Q: The target is an ArsR family transcriptional regulator from Falsibacillus albus, and the binder is a 66-residue minibinder. What are the two sequences?

A: The target, which may be one domain of the full protein, is: MDKIFKALADKTRRQLLDRLYQQNGQTLNELCGHLEMSRQAVTKHLYLLEEAGLIIVEWKGRTKVHYLNAEPIAQIYDRWLSKYDQHRVAVLQELKSSLEGEKDE
The starting binder is: SPEEDRELMDRAISEAFAMAAKLEREGDYGPRLDRAVRLIFLAMLAEATGDPELAERVLRELRRLQ

Here is the predicted structure of the unmutated complex.
């Protein structure tokens, strides 16, 4: 859990996960094509995501392919939010209203 | 400006995750971590709906946590 929250605190790592959500199974070259970053920087982010369990890596021949692993995210949802998700729209509105209360100003 | 609003929403998400990581590392698994995680989801809602006022409220609540 400690690695998951820390890994998700970085905007670039969230962008990489979004790309894999849209198109799973990408190489380093493919992921780099969407970012204004060096290959070395993207490699470091992918290592941190793999270490946190947020991606799974497989070798297809000599090519390393990266896949989104949503299970750690689902565990966060199940632990902290699922008890509120019976009516999804109402849950989000209740959470928003809790911040707009008088005592929170 | 739209650029400032986008940066505010991105910052709210980043800081909410960072607070949750800090509290978890400190072993604070009670109400403070619960609130930090709910602030993550509200920050994501703010970004998804283009609501910089909600993002700013998330940032204020994060500062109250530490």
């Amino acid at each position: 859990m400690d690695k998951i929250f820390k890994a998700l605190a970085d905007k670039t790592r969230r962008q990489l996960l979004d790309r894999l959500y849209q198109q799973n199974g990408q190489t380093l070259n493919e992921l780099c094509g969407h970012l204004e970053m060096s290959r070395q920087a993207v490699t470091k982010h992918l290592y941190l995501l793999e270490e946190a369990g947020l991606i799974i890596v497989e070798w297809k021949g000599r090519t390393k392919v990266h896949y989104l692993n949503a299970e750690p995210i689902a565990q966060i949802y199940d632990r902290w939010l699922s008890k509120y998700d019976q009516h999804r729209v109402a849950v989000l509105q209740e959470l928003k209203s809790s911040l707009e209360g008088e005592k929170d100003e | 400006s739209p650029e400032e609003d986008r940066e505010l929403m991105d910052r709210a998400i980043s800081e909410a995750f960072a607070m949750a990581a800090k509290l978890e590392r400190e072993g604070d698994y009670g109400p403070r971590l619960d609130r930090a995680v709910r602030l993550i989801f509200l920050a994501m809602l703010a970004e998804a709906t283009g609501d910089p006022e909600l993002a700013e409220r998330v940032l204020r609540e994060l500062r109250r946590l530490q």

Q: Where does the binder sit?

A: On a surface built mostly from target helices. One part is the target's N-terminal stretch, from Met1 through Asp2, Phe5, Lys6, Leu8, Ala9 and Lys11 to Arg14. The other comes from later helices: Ile76, Arg79, Trp80, Leu81, Leu92, Leu95, Lys96 and Leu99. Binder helix 1 lies along the N-terminal part, helix 2 reaches Phe5 and the later helices, and helix 3 touches the far C-terminal end. All structures and binding outcomes discussed here are computed; none has been measured.

Q: Take Phe17Val and Leu54Ile together. What do the old residues do?

A: Phe17, in binder helix 1, packs against target Phe5, Leu8, Ala9 and Arg14. Leu54, in helix 3, rests on target Lys96. With both mutations, the design is predicted to bind worse, so the starting design remains the current lead. The model doesn't place the new side chains reliably enough to read their contacts. Valine is much smaller than phenylalanine and has no ring, which may leave the target's greasy patch underfilled, but the two mutations can't be separated.

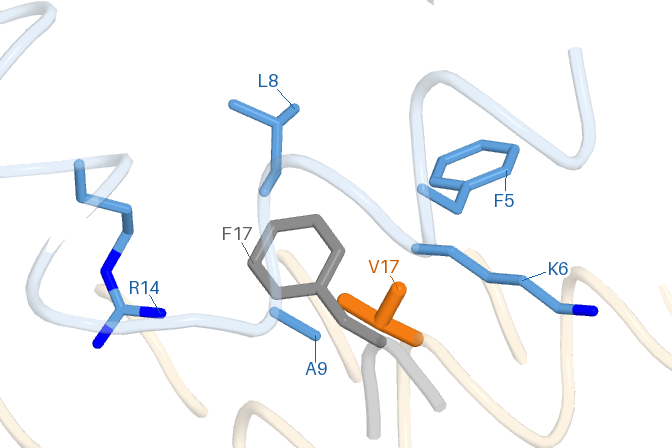
Phe17Val in close-up, with the old side chain in gray, the new one in orange and target residues Phe5, Lys6, Leu8, Ala9 and Arg14 in blue. In every panel, a dashed line is a polar contact in that particular model; the discussion ignores those that don't recur across predictions.

Q: Next, Glu24Ala alone. What is Glu24 touching?

A: It sits near the end of binder helix 1, against target Met1, Asp2 and Phe5, and its side chain hydrogen-bonds to the backbone of Asp2. Despite the loss of that bond, the modelled interface improves greatly, and this design becomes the current lead. Ala24 still packs on the same three residues. Nearby, binder Arg25 now contacts Asp2, and Tyr29 reaches Met1 and Arg79. A likely reason is charge: the mutation removes a negative side chain from beside the negative Asp2.

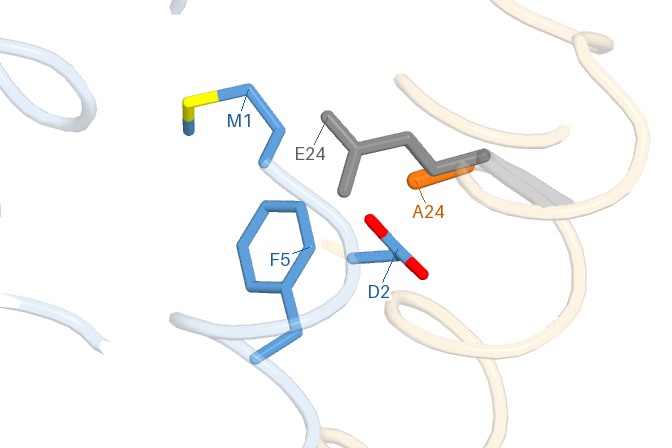
Glu24Ala in close-up, with target residues Met1, Asp2 and Phe5.

Q: Phe17 again, now as Phe17Trp on its own. Does a larger ring suit the site?

A: In the current lead, Phe17 packs on target Phe5, Leu8 and Ala9. The tryptophan design is expected to be a weaker binder, and the lead stays as it is. Trp17 keeps all three contacts and adds Ile76, but Arg25 loses Asp2 and Ile40 loses Phe5. The larger side chain probably costs more in its surroundings than it gains.

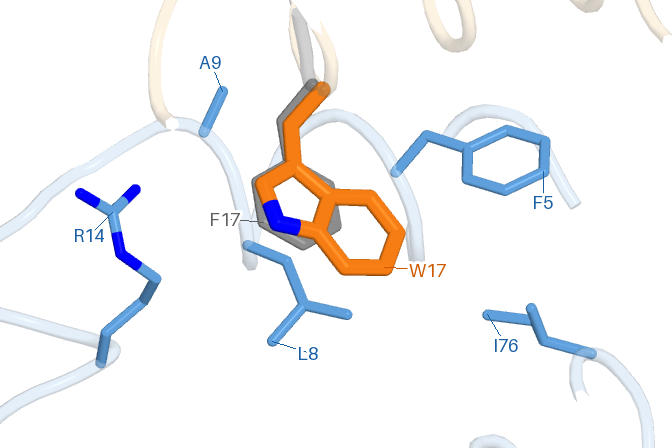
Phe17Trp in close-up, with target residues Phe5, Leu8, Ala9, Arg14 and Ile76.

Q: What about Phe17Leu with Ala21Ser?

A: Phe17 has the contacts just described; Ala21, one helical turn along, packs on target Phe5 and Lys6. This pair is predicted to impair binding severely, so it is dropped. Neither new side chain has a dependable modelled position. Leucine stays greasy but lacks the aromatic ring, and serine brings polarity beside Phe5; either could contribute, and the result doesn't say which matters more.

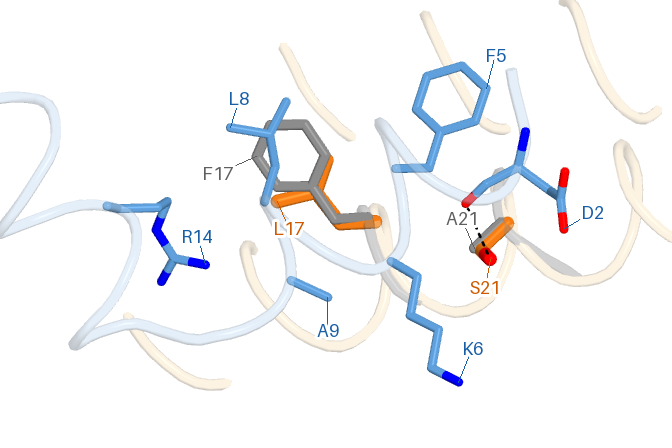
Phe17Leu and Ala21Ser in close-up, with target residues Asp2, Phe5, Lys6, Leu8, Ala9 and Arg14.

Q: Consider Ile13Phe plus Phe41Met. Where are those?

A: Ile13 is in binder helix 1, against target Arg14. Phe41 is in helix 2, against target Ile76 and Leu81. The modelled interface deteriorates sharply with both changed, and the current lead is kept. Phe13 still packs on Arg14, while Met41 holds Leu81 but not Ile76, and Ile40 loses Phe5. Replacing the ring at 41 with a flexible chain may weaken the packing there, though Phe13 could share the blame.

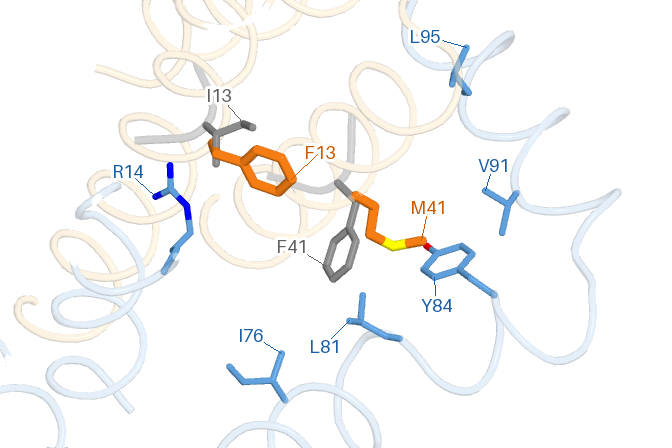
Phe41Met and Ile13Phe in close-up, with target residues Arg14, Ile76, Leu81, Tyr84, Val91 and Leu95.

Q: And Leu33Asn with Arg38Gly, both in helix 2?

A: Leu33 packs on target Trp80, and Arg38 lies against target Leu95. The double mutant is predicted to bind far worse and isn't carried forward. Its new contacts can't be read with confidence. Asparagine is a polar partner for the large Trp80, and glycine has no side chain to cover Leu95, so both changes plausibly hurt, in unknown proportion.

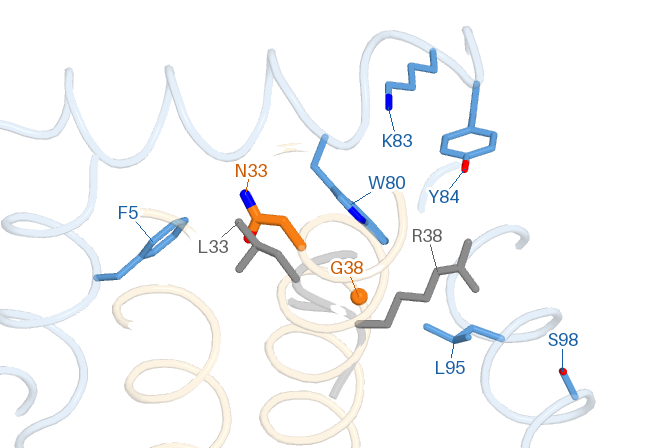
Arg38Gly and Leu33Asn in close-up, with target residues Phe5, Trp80, Lys83, Tyr84, Leu95 and Ser98.

Q: Arg38 also appears in Arg38Asn, paired with Arg64Lys. What does Arg64 do?

A: Arg64, in binder helix 3, forms a salt bridge with target Glu105, while Arg38 covers Leu95 as before. This design is expected to be a weaker binder, so the lead is unchanged. Asn38 still touches Leu95, but Lys64 loses the salt bridge and only grazes target Lys103, and Tyr29 lets go of Arg79. The lost charge pairing may matter, but lysine is also positive, so charge alone doesn't explain why it is lost.

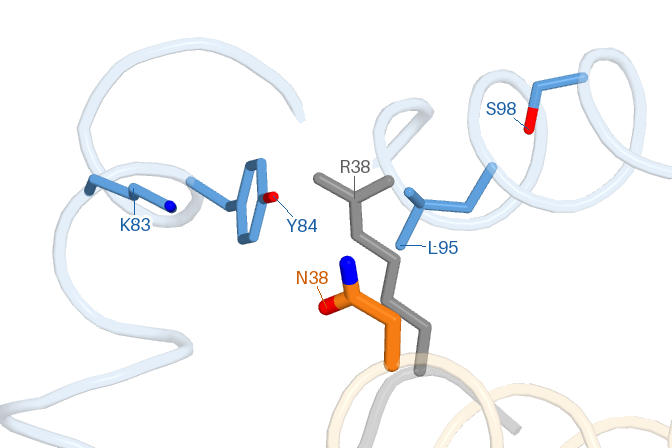
Arg38Asn in close-up, with target residues Lys83, Tyr84, Leu95 and Ser98.

Q: Now Val37Ile and Arg57Glu. What are the starting contacts?

A: Val37, in helix 2, packs on target Phe5 and Trp80. Arg57, in helix 3, makes salt bridges with target Glu100 and Asp104. Together the mutations are predicted to impair binding by a wide margin, and the current lead survives. Ile37 keeps both of its contacts, whereas Glu57 loses the salt bridges and has only a marginal touch on Leu99. The reversed charge near two acidic residues is the more visible problem, though Ile37 isn't cleared by this test.

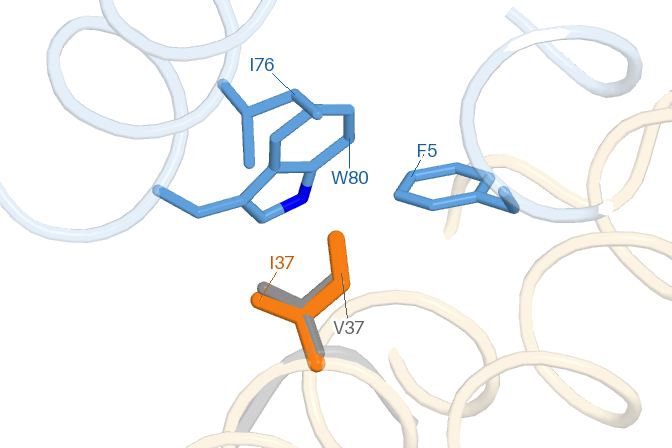
Val37Ile in close-up, with target residues Phe5, Ile76 and Trp80.

Q: Phe17Ile by itself puts a branched, greasy side chain against Phe5, Leu8 and Ala9. How does it fare?

A: The prediction is much weaker binding than the current lead, which therefore stands. The model gives no trustworthy placement for Ile17. Since nothing else changes, the loss belongs to this position: isoleucine is hydrophobic, but it is smaller than phenylalanine and not aromatic, and probably fills the patch less well.

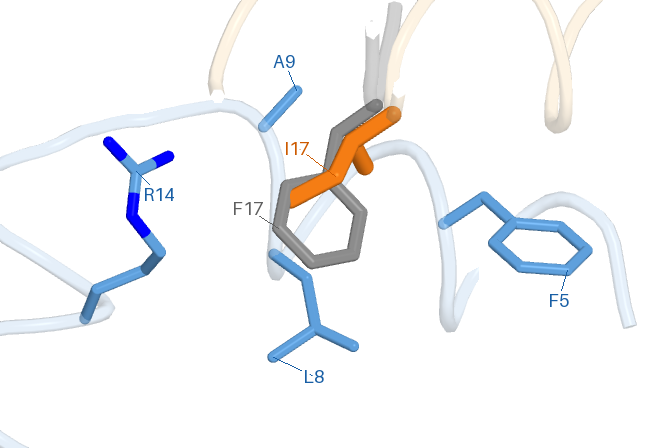
Phe17Ile in close-up, with target residues Phe5, Leu8, Ala9 and Arg14.

Q: Leu42Tyr is another single change. What does Leu42 contact?

A: From helix 2, Leu42 packs on target Leu95, Lys96 and Leu99. With tyrosine there, the design is predicted to bind worse, and Leu42 is retained. Tyr42 gains a hydrogen bond to the backbone of Leu95 and keeps Leu95 and Leu99, but gives up Lys96. Binder Leu54 picks up Leu99, while Arg38 loses Leu95. The bulkier, more polar side chain seems to fit this leucine-rich spot less well, even with its extra bond.

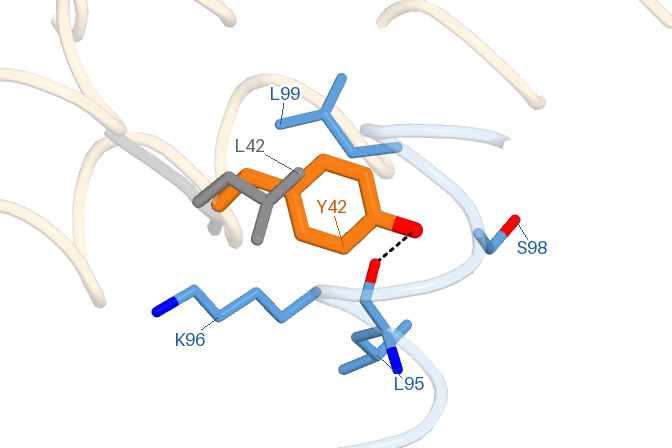
Leu42Tyr in close-up, with target residues Leu95, Lys96, Ser98 and Leu99.

Q: Then Arg38Gln with Leu45Arg. What would they replace?

A: Two helix 2 contacts: Arg38 on target Leu95, and Leu45 on target Leu92. The modelled interface improves, and the pair enters the current lead. Yet neither Gln38 nor Arg45 settles into a lasting contact with the target. The contacts don't explain the gain, nor do they show which mutation supplies it.

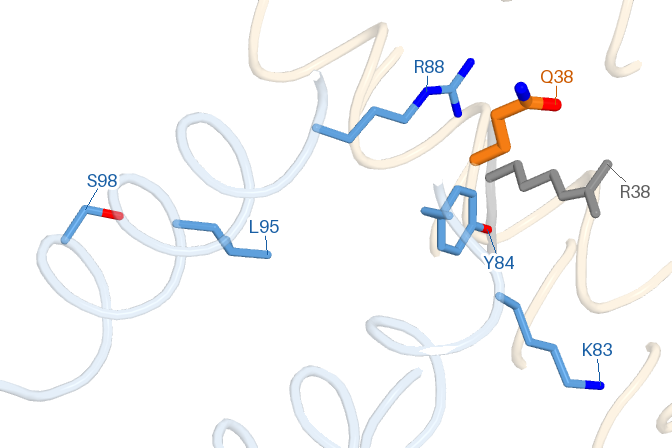
Arg38Gln in close-up, with target residues Lys83, Tyr84, Arg88, Leu95 and Ser98.

Q: On this new lead, consider Phe17Arg with Met44Trp.

A: Phe17 packs on target Phe5, Leu8, Ala9 and Arg14; Met44, in helix 2, has no steady target contact. The mutant is expected to be a far weaker binder, and the lead is kept. Neither replacement can be positioned with confidence. Arginine would put a positive charge in a greasy patch and near the target's own Arg14, a plausible cause, but Trp44 can't be ruled out.

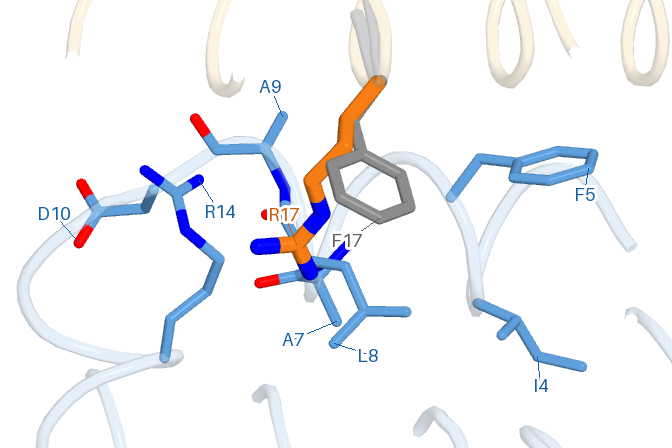
Phe17Arg, with the variant laid onto the earlier design's pose, alongside target residues Ile4, Phe5, Ala7, Leu8, Ala9, Asp10 and Arg14.

Q: And Ile13Glu together with Phe17Met?

A: Ile13 packs on target Arg14, and Phe17 covers the same four residues as before. Binding is predicted to suffer heavily, so neither mutation is adopted. No reliable contacts emerge for Glu13 or Met17. A glutamate near Arg14 might look attractive on charge, but any such benefit doesn't rescue the pair; losing the aromatic ring at 17 is a likely part of the cost.

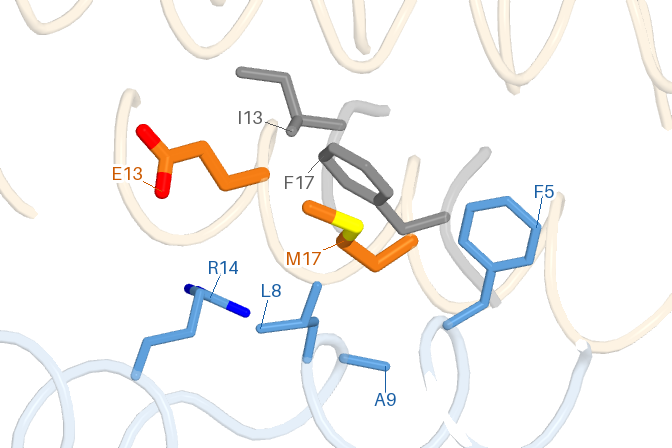
Phe17Met and Ile13Glu in close-up, with target residues Phe5, Leu8, Ala9 and Arg14.

Q: How about Ser14Phe with Val37Ile?

A: Ser14, in helix 1, hydrogen-bonds to the backbone of target Ala9 and to Arg14. Val37 packs on Phe5 and Trp80. The modelled interface deteriorates badly, and the lead doesn't change. The new side chains have no dependable placement. Phenylalanine is far larger than serine and can't replace its hydrogen bonds, which probably hurts, though Ile37 is changed too.

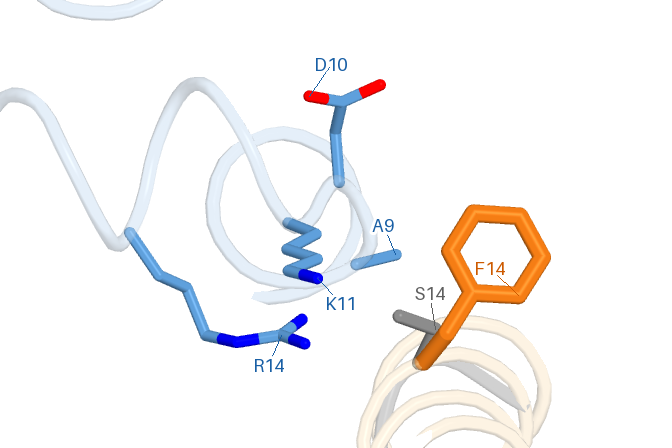
Ser14Phe, with the variant laid onto the earlier design's pose, alongside target residues Ala9, Asp10, Lys11 and Arg14.

Q: Tyr29Leu and Phe41Ser come next. What do they alter?

A: Tyr29, in the loop after helix 1, packs on target Met1 and Arg79. Phe41 now has only a slight contact, with Leu92. The double mutant is predicted to bind much worse and is set aside. The binder's modelled pose shifts: Leu29 finds no steady partner, Ser41 hydrogen-bonds to target Arg88, and Ala24 loses Met1. Losing two aromatic rings may destabilize the fit, but their shares are unknown.

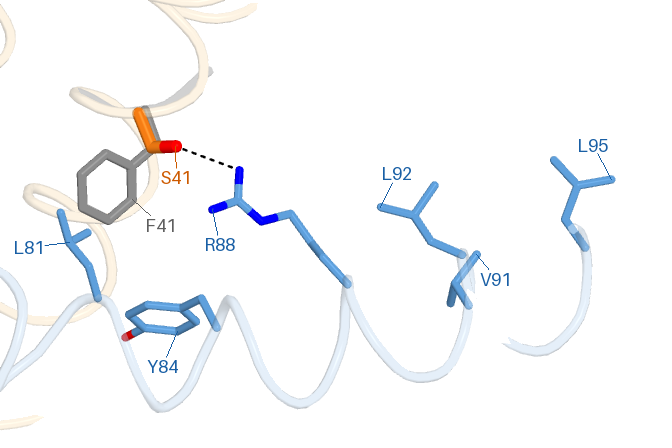
Phe41Ser in close-up, with target residues Leu81, Tyr84, Arg88, Val91, Leu92 and Leu95.

Q: And Ser14Leu with Tyr29Phe?

A: Ser14 offers its hydrogen bonds to Ala9's backbone and Arg14, and Tyr29 packs on Met1 and Arg79. This version, too, is expected to be a far weaker binder, leaving the lead intact. Its new contacts are too uncertain to interpret. Leucine can't form serine's side-chain hydrogen bonds, a probable cost, while Phe29 keeps the ring but loses the hydroxyl.

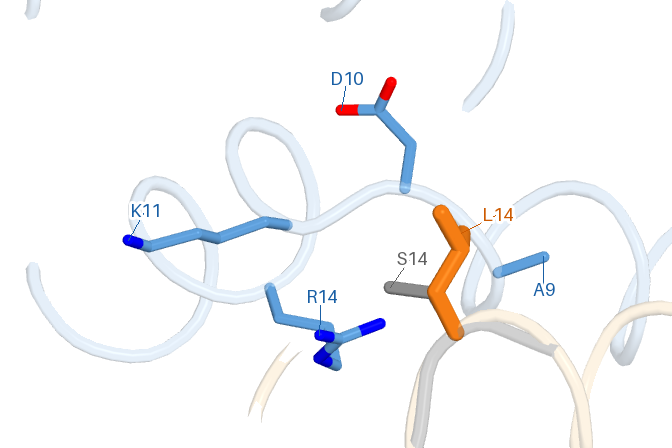
Ser14Leu, with the variant laid onto the earlier design's pose, alongside target residues Ala9, Asp10, Lys11 and Arg14.

Q: Consider Arg25Glu with Glu47Met.

A: Arg25, near the end of helix 1, packs on target Asp2; Glu47, in helix 2, has no steady target contact. The pair is predicted to improve binding and becomes the current lead. That is surprising at position 25, where Glu25 places a negative charge close to the negative Asp2. Met47 remains without a steady contact. Elsewhere, binder Asp10 gains a salt bridge and a backbone hydrogen bond to target Arg14, which may help offset the clash of charges.

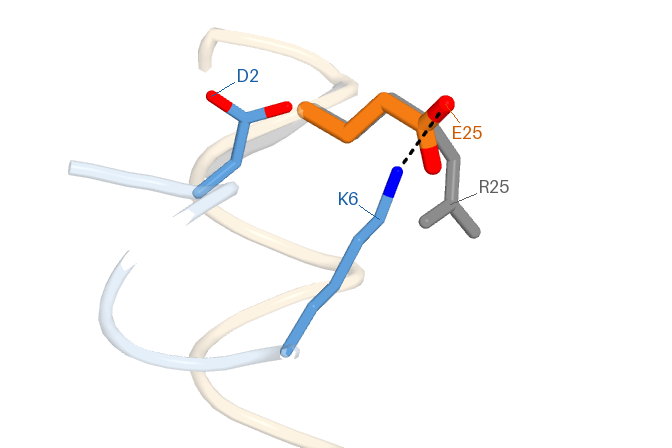
Arg25Glu, with the old binder laid onto the new pose, alongside target residues Asp2 and Lys6.

Q: Which design is the overall best?

A: The current lead, carrying Glu24Ala, Arg38Gln, Leu45Arg, Arg25Glu and Glu47Met. It is predicted to bind far better than the starting design, with a confidently modelled interface. Its sequence is: SPEEDRELMDRAISEAFAMAAKLAEEGDYGPRLDRAVQLIFLAMRAMATGDPELAERVLRELRRLQ

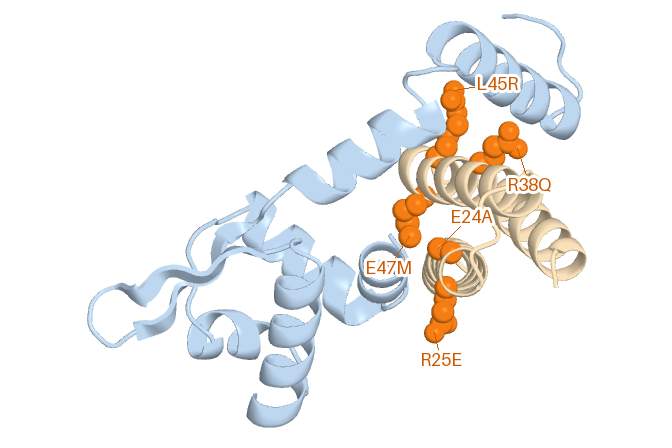
The whole final complex, with the target in pale blue, the binder in pale orange and side chains that differ from the start as orange spheres.

Q: What does this target want from a binder?

A: The predictions favor an aromatic side chain of phenylalanine's size at 17, against target Phe5, Leu8 and Ala9. Tryptophan and isoleucine are each predicted to do worse there alone, and valine, leucine, methionine and arginine to do worse in combinations. The predictions also favor a small, uncharged residue at 24, beside Met1, Asp2 and Phe5, and leucine rather than tyrosine at 42, against Leu95.

Other lessons are less certain because mutations came together. Keeping Ser14's small, hydrogen-bonding side chain near Ala9 and Arg14 looks wise, as does keeping leucine at 33 and valine at 37 facing Trp80, tyrosine at 29 and phenylalanine at 41. A positive charge at 57 seems to suit the acidic C-terminal end better than a negative one. Positions 38 and 45 tolerate polar replacements as a pair, although glycine or asparagine at 38 appears in designs predicted to be weaker.

What to avoid, then, is shrinking or charging position 17, crowding position 14, and assuming that an extra contact or hydrogen bond means a better predicted binder. Avoiding negative charge near Asp2 is a sensible default, but Glu25 shows it isn't a firm rule in these predictions.